# Nanobody substitutions against an AMP-dependent synthetase/ligase domain

A leucine on a helix near the target's C terminus lay in the middle of this site, with mostly polar neighbors and a short loop nearby. The target was an AMP-dependent synthetase/ligase domain-containing protein from Pentapetalae, and the binder was a 112-residue nanobody. All structures and binding outcomes here were computed, and none was tested experimentally.

Target sequence: MILSGENVEPSVIEEAAMRSSLIQQIVVIGQDQRRLGAIIVPNREEVSLEAKKLMSSSSSIQETEAVKKILREELRKWTWDCSFQVNGPVLVVEEAFTVDNGLMTPTMKVKRDQVSSLYRHQIEELYK

Starting nanobody: EVQLVESGGGLVQAGGSLRLSCVASGIDVELAQLAWYRQPPGNERDWVATILGGGTSYADSVKGRFTVSRDNAKNTLYLQMNSLEPEDTATYYCWDDGNKIWGQGTLVTVSS

Here is the predicted structure of the unmutated complex.
Amino acid sequence: MILSGENVEPSVIEEAAMRSSLIQQIVVIGQDQRRLGAIIVPNREEVSLEAKKLMSSSSSIQETEAVKKILREELRKWTWDCSFQVNGPVLVVEEAFTVDNGLMTPTMKVKRDQVSSLYRHQIEELYK
Amino acid sequence: EVQLVESGGGLVQAGGSLRLSCVASGIDVELAQLAWYRQPPGNERDWVATILGGGTSYADSVKGRFTVSRDNAKNTLYLQMNSLEPEDTATYYCWDDGNKIWGQGTLVTVSS
Repeated sequence: MILSGENVEPSVIEEAAMRSSLIQQIVVIGQDQRRLGAIIVPNREEVSLEAKKLMSSSSSIQETEAVKKILREELRKWTWDCSFQVNGPVLVVEEAFTVDNGLMTPTMKVKRDQVSSLYRHQIEELYK
Repeated sequence: EVQLVESGGGLVQAGGSLRLSCVASGIDVELAQLAWYRQPPGNERDWVATILGGGTSYADSVKGRFTVSRDNAKNTLYLQMNSLEPEDTATYYCWDDGNKIWGQGTLVTVSS
């Protein structure tokens, strides 16, 4: 993956982020961008519990924004020592990547190019 | 030659439902990345939904109301539109991302 003319190994960041109990799956995005972004499938139950706590302490935050804030903090926490940081947009998706839906290999690896293609329009909107 | 032909558009009252069809020739809808777009009167063409393999994605404005699907035996892409609103009024287009081909469009008018 190329970011501002430098090679980035997204799997290093993804493996670090997957140590979080809040992140089920992650795909690092940002090919030819200035900032790395991510597509995240959250562990919904765990993230929902954390989101409700945040919403209880702030009456102005909606659940979707609470979830994004929680996941950005988790990314920072688990990838702080990576050579590249995910400082760009985060897209939260509800449907897991599976062998059955064609987004994961039988060897349990997420198909980055297919996931990126499926969500291309949301990704483009977020990087505007 | 790749061709996409949309049908099923028409006049419907708000809250109603319609199913649009896109019959494909020259491609295999099972393998293609296909999408629905719409162009409201006087506006730009907006993305609605994409299907690729078993995966689907939707624009926020239609999520939960619209469903994209296909019938591989008929080589046809569908858009099921429920809970229609006047803001859904547009010409709907089928798009084949691989070949960069548009259909001719089908007009949907939602009256209040």

Numbering is sequential along each chain, not by antibody convention. Initially, the binder's Thr50 and Ser57 rested against that leucine, Leu118. Binder Gln33 and Tyr37 hydrogen-bonded to target Ser117 and His121, respectively, binder Trp47 lay against target His121 and Gln122, and binder Asp97 formed a salt bridge with target Arg120. Each variant was compared with its parent sequence, the best design up to that point.

## 1. T50G and S57Y

T50G with S57Y gave a far poorer predicted binder. Both CDR2 residues had touched target Leu118, with Ser57 also hydrogen-bonding to its backbone, but the variant could not be placed reliably. Glycine may have left a gap, or tyrosine may have crowded the helix.

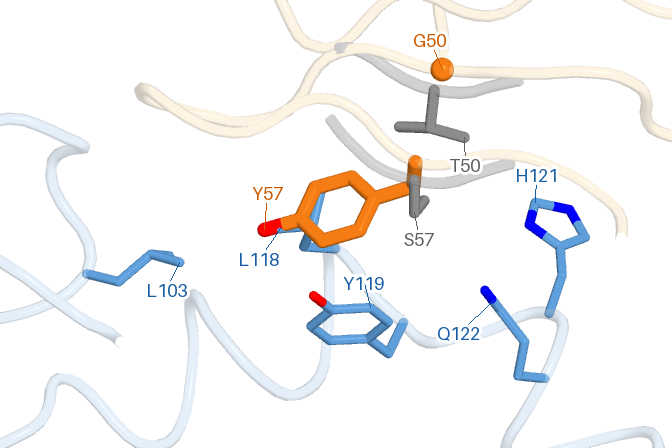
T50G and S57Y overlaid on the parent's pose near Leu118 and Tyr119, with old side chains gray, new ones orange and target residues blue. Dashes in these pictures mark polar contacts in a single prediction; a bond that most other predictions lack is treated as absent in the text.

## 2. G55Y and Y58L

Combining G55Y and Y58L made a much poorer predicted binder. In CDR2, Gly55 had grazed target Asn101 and Leu118, and Tyr58 had grazed target Gln122. No dependable pose emerged, possibly because the loop needed glycine's flexibility at 55.

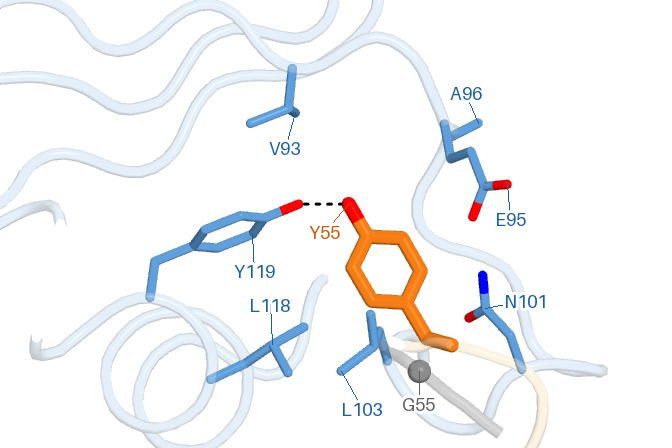
G55Y beside target Asn101, Leu103 and Leu118.

## 3. G54S and D97A

The G54S and D97A variant was a far poorer predicted binder. Gly54 had lain near target Asn101, while alanine could not reproduce the salt bridge from CDR3 Asp97 to target Arg120. Either substitution might explain the uncertain placement.

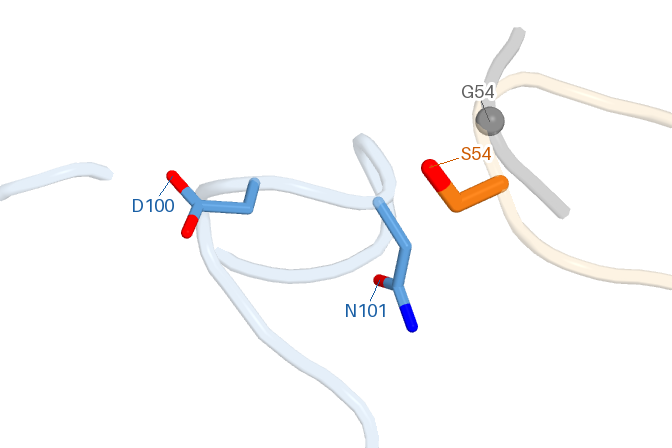
G54S near target Asp100 and Asn101.

## 4. S57Q and D97Y

S57Q and D97Y produced a much poorer predicted binder, with no trustworthy pose. Tyrosine removed the charge facing target Arg120, and glutamine may have been too long for serine's place against target Leu118 and Tyr119.

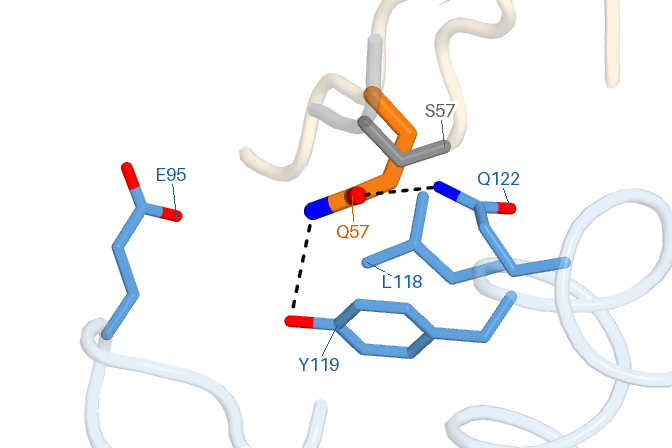
S57Q near target Leu118, Tyr119 and Gln122.

## 5. L52V and Y58R

L52V with Y58R was a comparable predicted binder. Val52 in CDR2 settled against target Gln114, Ser117 and Leu118, which leucine had only brushed, and Arg58 stayed marginal to target Gln122. The closer fit brought no evident gain, and neither substitution was kept.

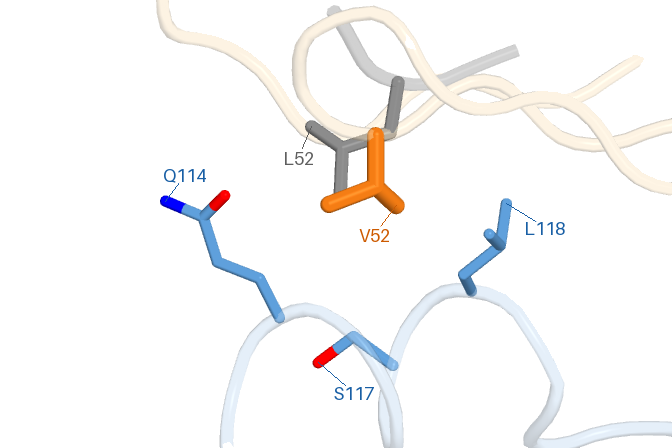
L52V beside target Gln114, Ser117 and Leu118.

## 6. T50I and L52I

T50I and L52I left predicted binding about unchanged. Ile50 preserved the contact with target Leu118, and Ile52 fitted against target Gln114, Ser117 and Leu118. Binder Gln33 lost its hydrogen bond to Ser117, perhaps offsetting the added packing, and the parent sequence stayed.

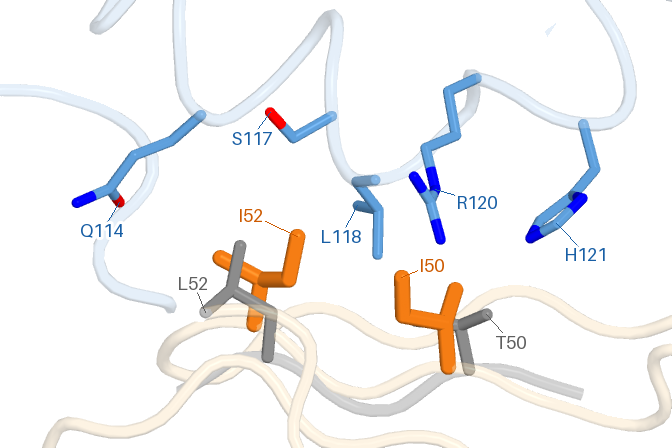
T50I and L52I near target Gln114, Ser117 and Leu118.

## 7. Q33L and L52Y

With Q33L and L52Y, the nanobody was neither a better nor a poorer predicted binder. CDR1 residue 33 traded its hydrogen bond to target Ser117 for packing, while Tyr52 lay against target Gln114 and Ser117. That bond thus seemed dispensable, though the pair was not retained.

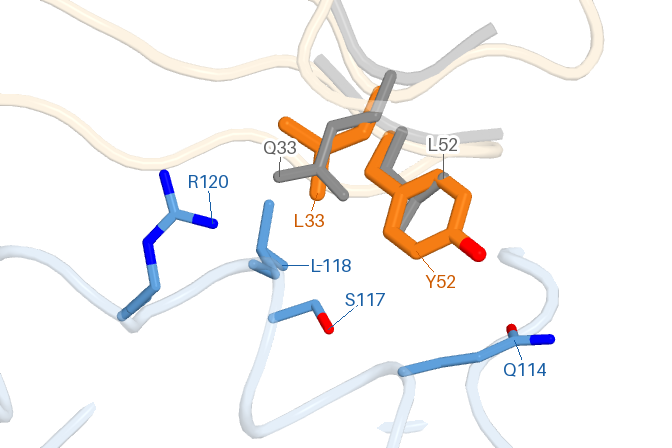
Q33L and L52Y around target Gln114 and Ser117.

## 8. L52E and G55D

L52E plus G55D yielded a far poorer predicted binder that lacked a reliable pose. Both original residues had lightly touched target Leu118. Carboxylates are costly to strip of water, which may have made them unsuitable beside this hydrophobic side chain.

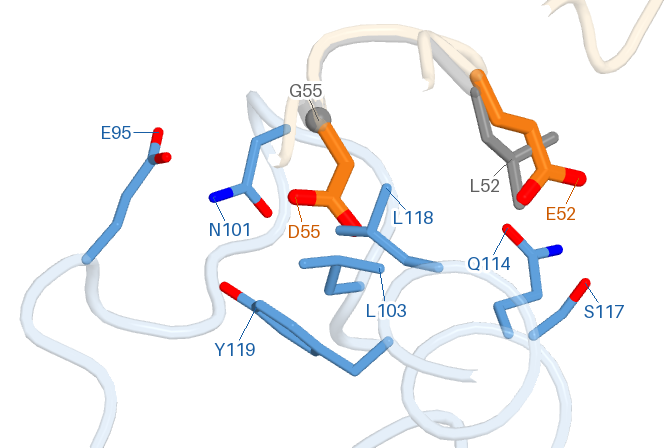
L52E and G55D overlaid on the parent's pose near target Asn101, Gln114 and Leu118.

## 9. T50L and G55T

A much poorer predicted binder resulted from T50L and G55T, and its placement was uncertain. Position 50 had accepted isoleucine against target Leu118, so hydrophobicity alone was an unlikely cause. Leucine's different branching, or losing Gly55, may have been responsible.

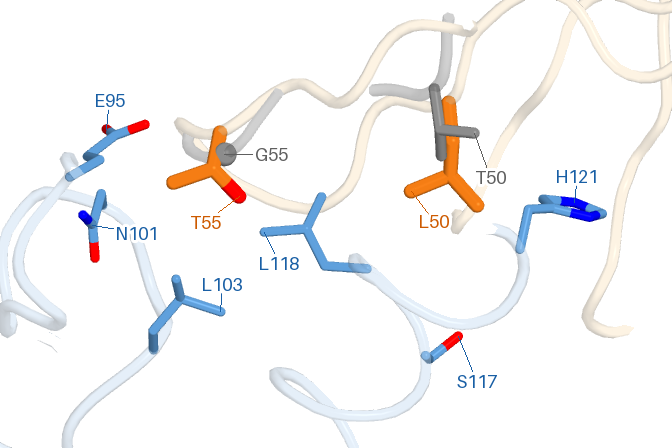
T50L and G55T near target Asn101 and Leu118.

## 10. S57D and Y58K

S57D with Y58K gave a better predicted binder. Asp57 still lay against target Leu118 and Tyr119, but hydrogen-bonded to target Gln122 instead of the Leu118 backbone. Lys58 only skimmed Gln122, while binder Gln33 and Leu52 gained packing against Ser117 and Leu118, respectively.

A short carboxylate plausibly suited the glutamine's amide, although neither substitution was tested alone. Both entered the parent sequence.

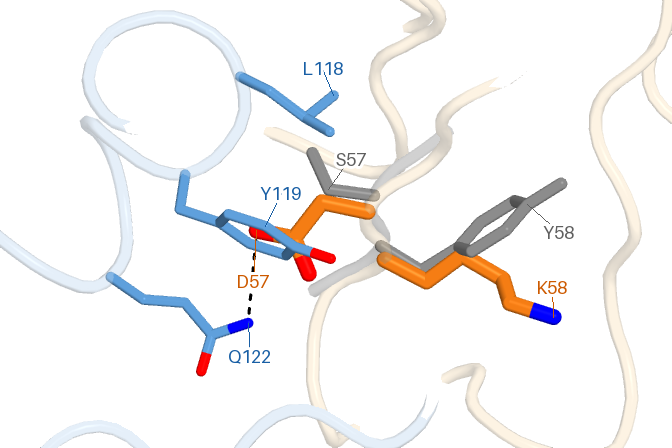
S57D and Y58K beside target Leu118, Tyr119 and Gln122.

## 11. L52F and T56I

L52F and T56I made a poorer predicted binder. Phe52 kept leucine's contact with target Gln114 but lost Leu118, while CDR2 residue 56 remained peripheral, near target Glu95 and Leu118. The lost packing may have mattered, though tyrosine at 52 had been tolerated without it in an earlier background.

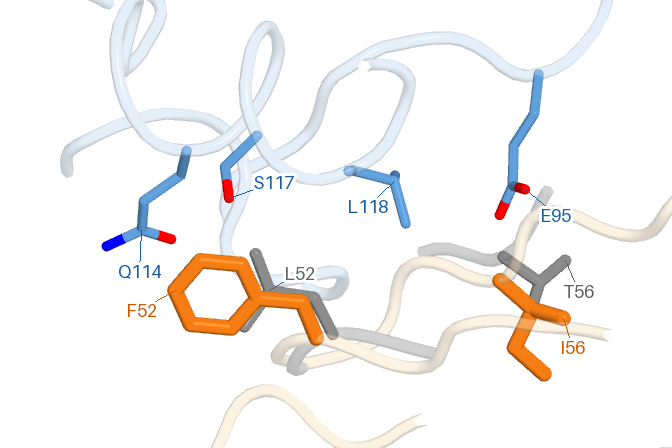
L52F and T56I near target Glu95, Gln114 and Leu118.

## 12. G54R and T56Y

Introducing G54R and T56Y gave a far poorer predicted binder, without a credible pose. Thr56 had made little contact, but Gly54 in this parent sequence formed a backbone-to-backbone hydrogen bond with target Asn101. A side chain may have disturbed that close approach.

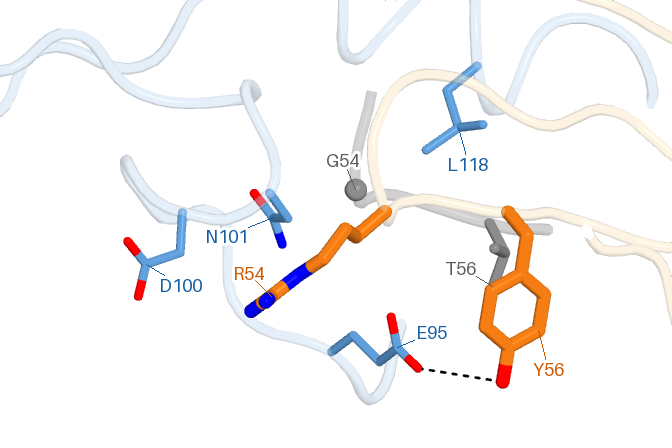
G54R and T56Y near target Glu95, Asn101 and Leu118.

## 13. T50Q and G53N

T50Q with G53N was a much poorer predicted binder. Thr50 had rested on target Leu118, and CDR2 Gly53 had brushed target Asn101. The variant could not be positioned with confidence, perhaps because a long polar side chain at 50 matched the leucine poorly.

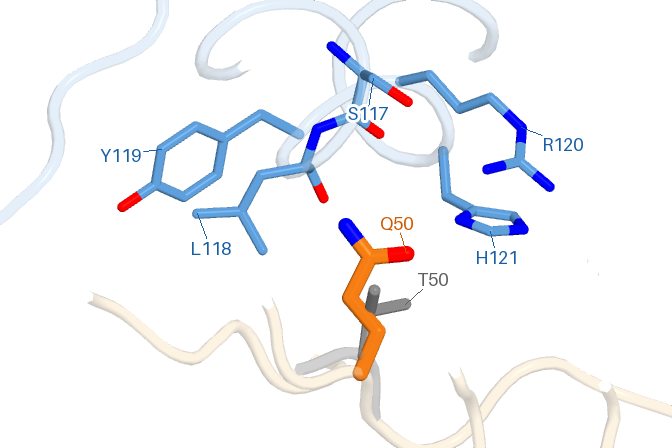
T50Q overlaid on the parent's pose near target Leu118 and His121.

## 14. L52D and D57E

The pair L52D and D57E produced a far poorer predicted binder with no reliable placement. Aspartate replaced a hydrophobic partner of target Leu118 with a charge. Glutamate preserved the charge at 57, but its extra length may have spoiled the hydrogen bond to target Gln122.

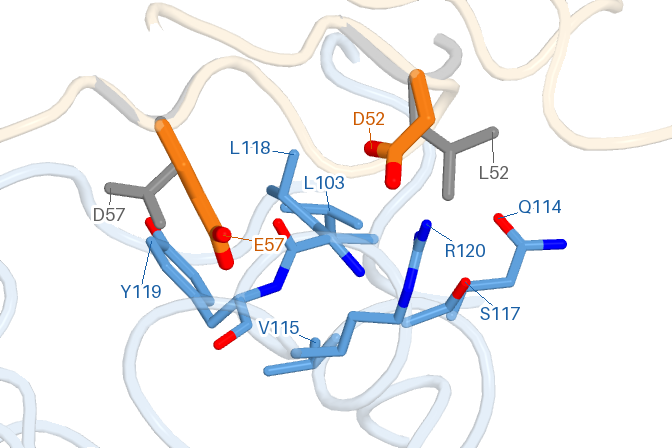
L52D and D57E overlaid on the parent's pose near target Gln114, Leu118 and Tyr119.

## 15. G53Y and K58H

G53Y and K58H led to a much poorer predicted binder, again without a dependable pose. The original residues had only grazed target Asn101 and Gln122, so lost contacts explained little. A rigid ring at 53 might have fitted badly against the target's loop.

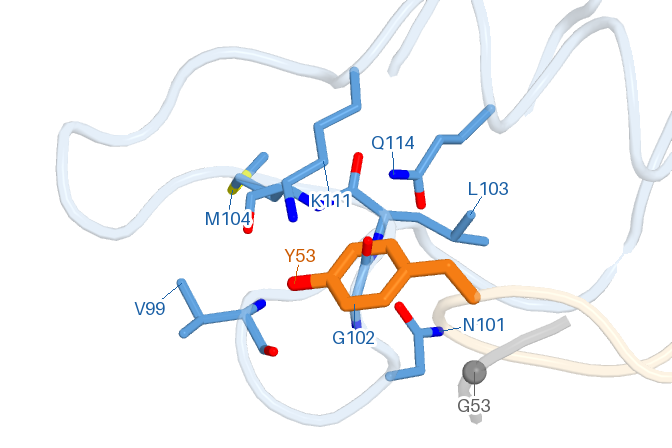
G53Y overlaid on the parent's pose near target Asn101, Gly102 and Leu103.

## 16. V29L and T56I

V29L with T56I was a better predicted binder. CDR1 residue 29 had no persistent target contact before or after, and Ile56, like threonine, only brushed target Leu118 and Tyr119. The contacts did not explain the gain, and T56I had also appeared in a poorer variant. Both substitutions were carried forward.

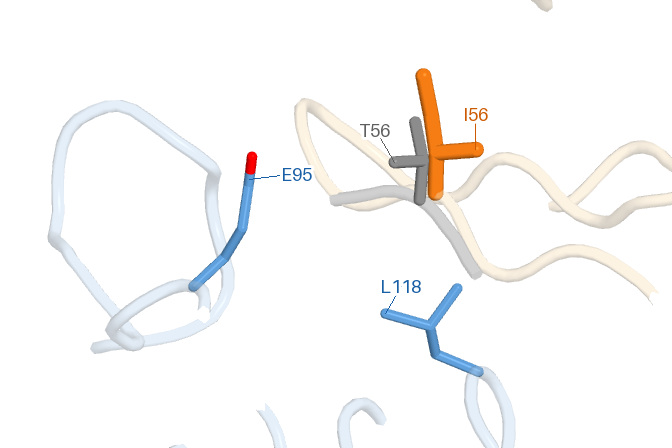
T56I near target Glu95 and Leu118.

## 17. G54P and D97G

G54P and D97G together made a far poorer predicted binder that could not be placed confidently. Proline restricts the backbone and lacks an amide hydrogen, potentially disrupting the bond to target Asn101. Glycine at 97 could form no salt bridge with target Arg120.

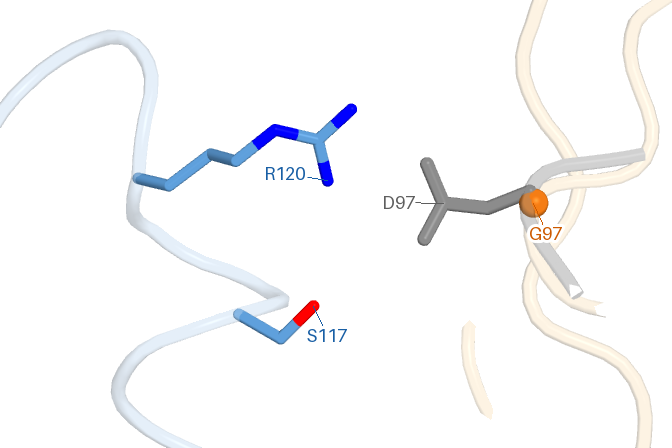
D97G overlaid on the parent's pose near target Ser117 and Arg120.

## 18. G55M and D57T

A poorer predicted binder came from G55M and D57T. Met55 added packing against target Glu95, Asn101, Leu103 and Leu118, while Thr57 exchanged the Gln122 hydrogen bond for one to the Leu118 backbone. The extra contact apparently did not compensate for losing aspartate, glycine's flexibility, or both.

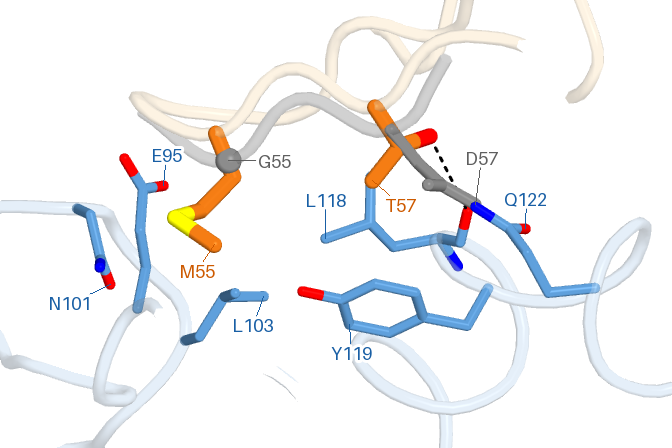
G55M and D57T near target Leu103, Leu118 and Gln122.

## 19. Q33L and G53L

Q33L with G53L gave a far better predicted binder, and both were kept. Leu33 gave up hydrogen bonds to target Ser117 but stayed against it. Leu53 reached target Gly102, whereas glycine had only grazed Asn101.

Lacking a side chain, Gly102 may have offered a surface that leucine could cover more suitably than asparagine or tyrosine. Q33L had been part of a neutral pair earlier, which suggested a role for G53L without isolating it.

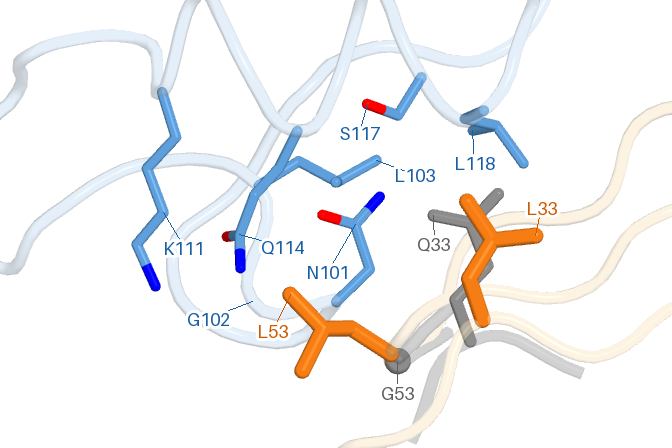
Q33L and G53L near target Asn101, Gly102 and Ser117.

## What this target wants from a binder

The best design carried V29L, Q33L, G53L, T56I, S57D and Y58K. It was a far better predicted binder than the starting nanobody, with a confidently modeled interface.

Final nanobody: EVQLVESGGGLVQAGGSLRLSCVASGIDLELALLAWYRQPPGNERDWVATILLGGIDKADSVKGRFTVSRDNAKNTLYLQMNSLEPEDTATYYCWDDGNKIWGQGTLVTVSS

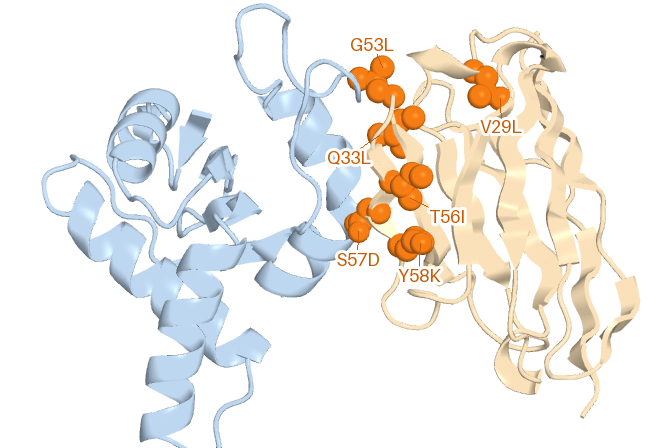
The final complex, with the target pale blue, the binder pale orange and substituted side chains as orange spheres.

The predictions favored surrounding target Leu118 with modest side chains: threonine or isoleucine at binder position 50, an aliphatic residue at 52, and aspartate at 57, which also hydrogen-bonded to target Gln122. Binder Leu33 covered Ser117 and Leu53 covered Gly102, while Gly54 bonded to the Asn101 backbone. Framework Trp47, never varied, lay against target His121 and Gln122, and binder Asp97 supplied the negative charge for target Arg120.

The predictions disfavored replacing the binder's Gly54, Gly55 or Asp97, putting an acid at 52, or placing longer side chains at 57. Because substitutions always came in pairs, these preferences remained inferences about individual positions.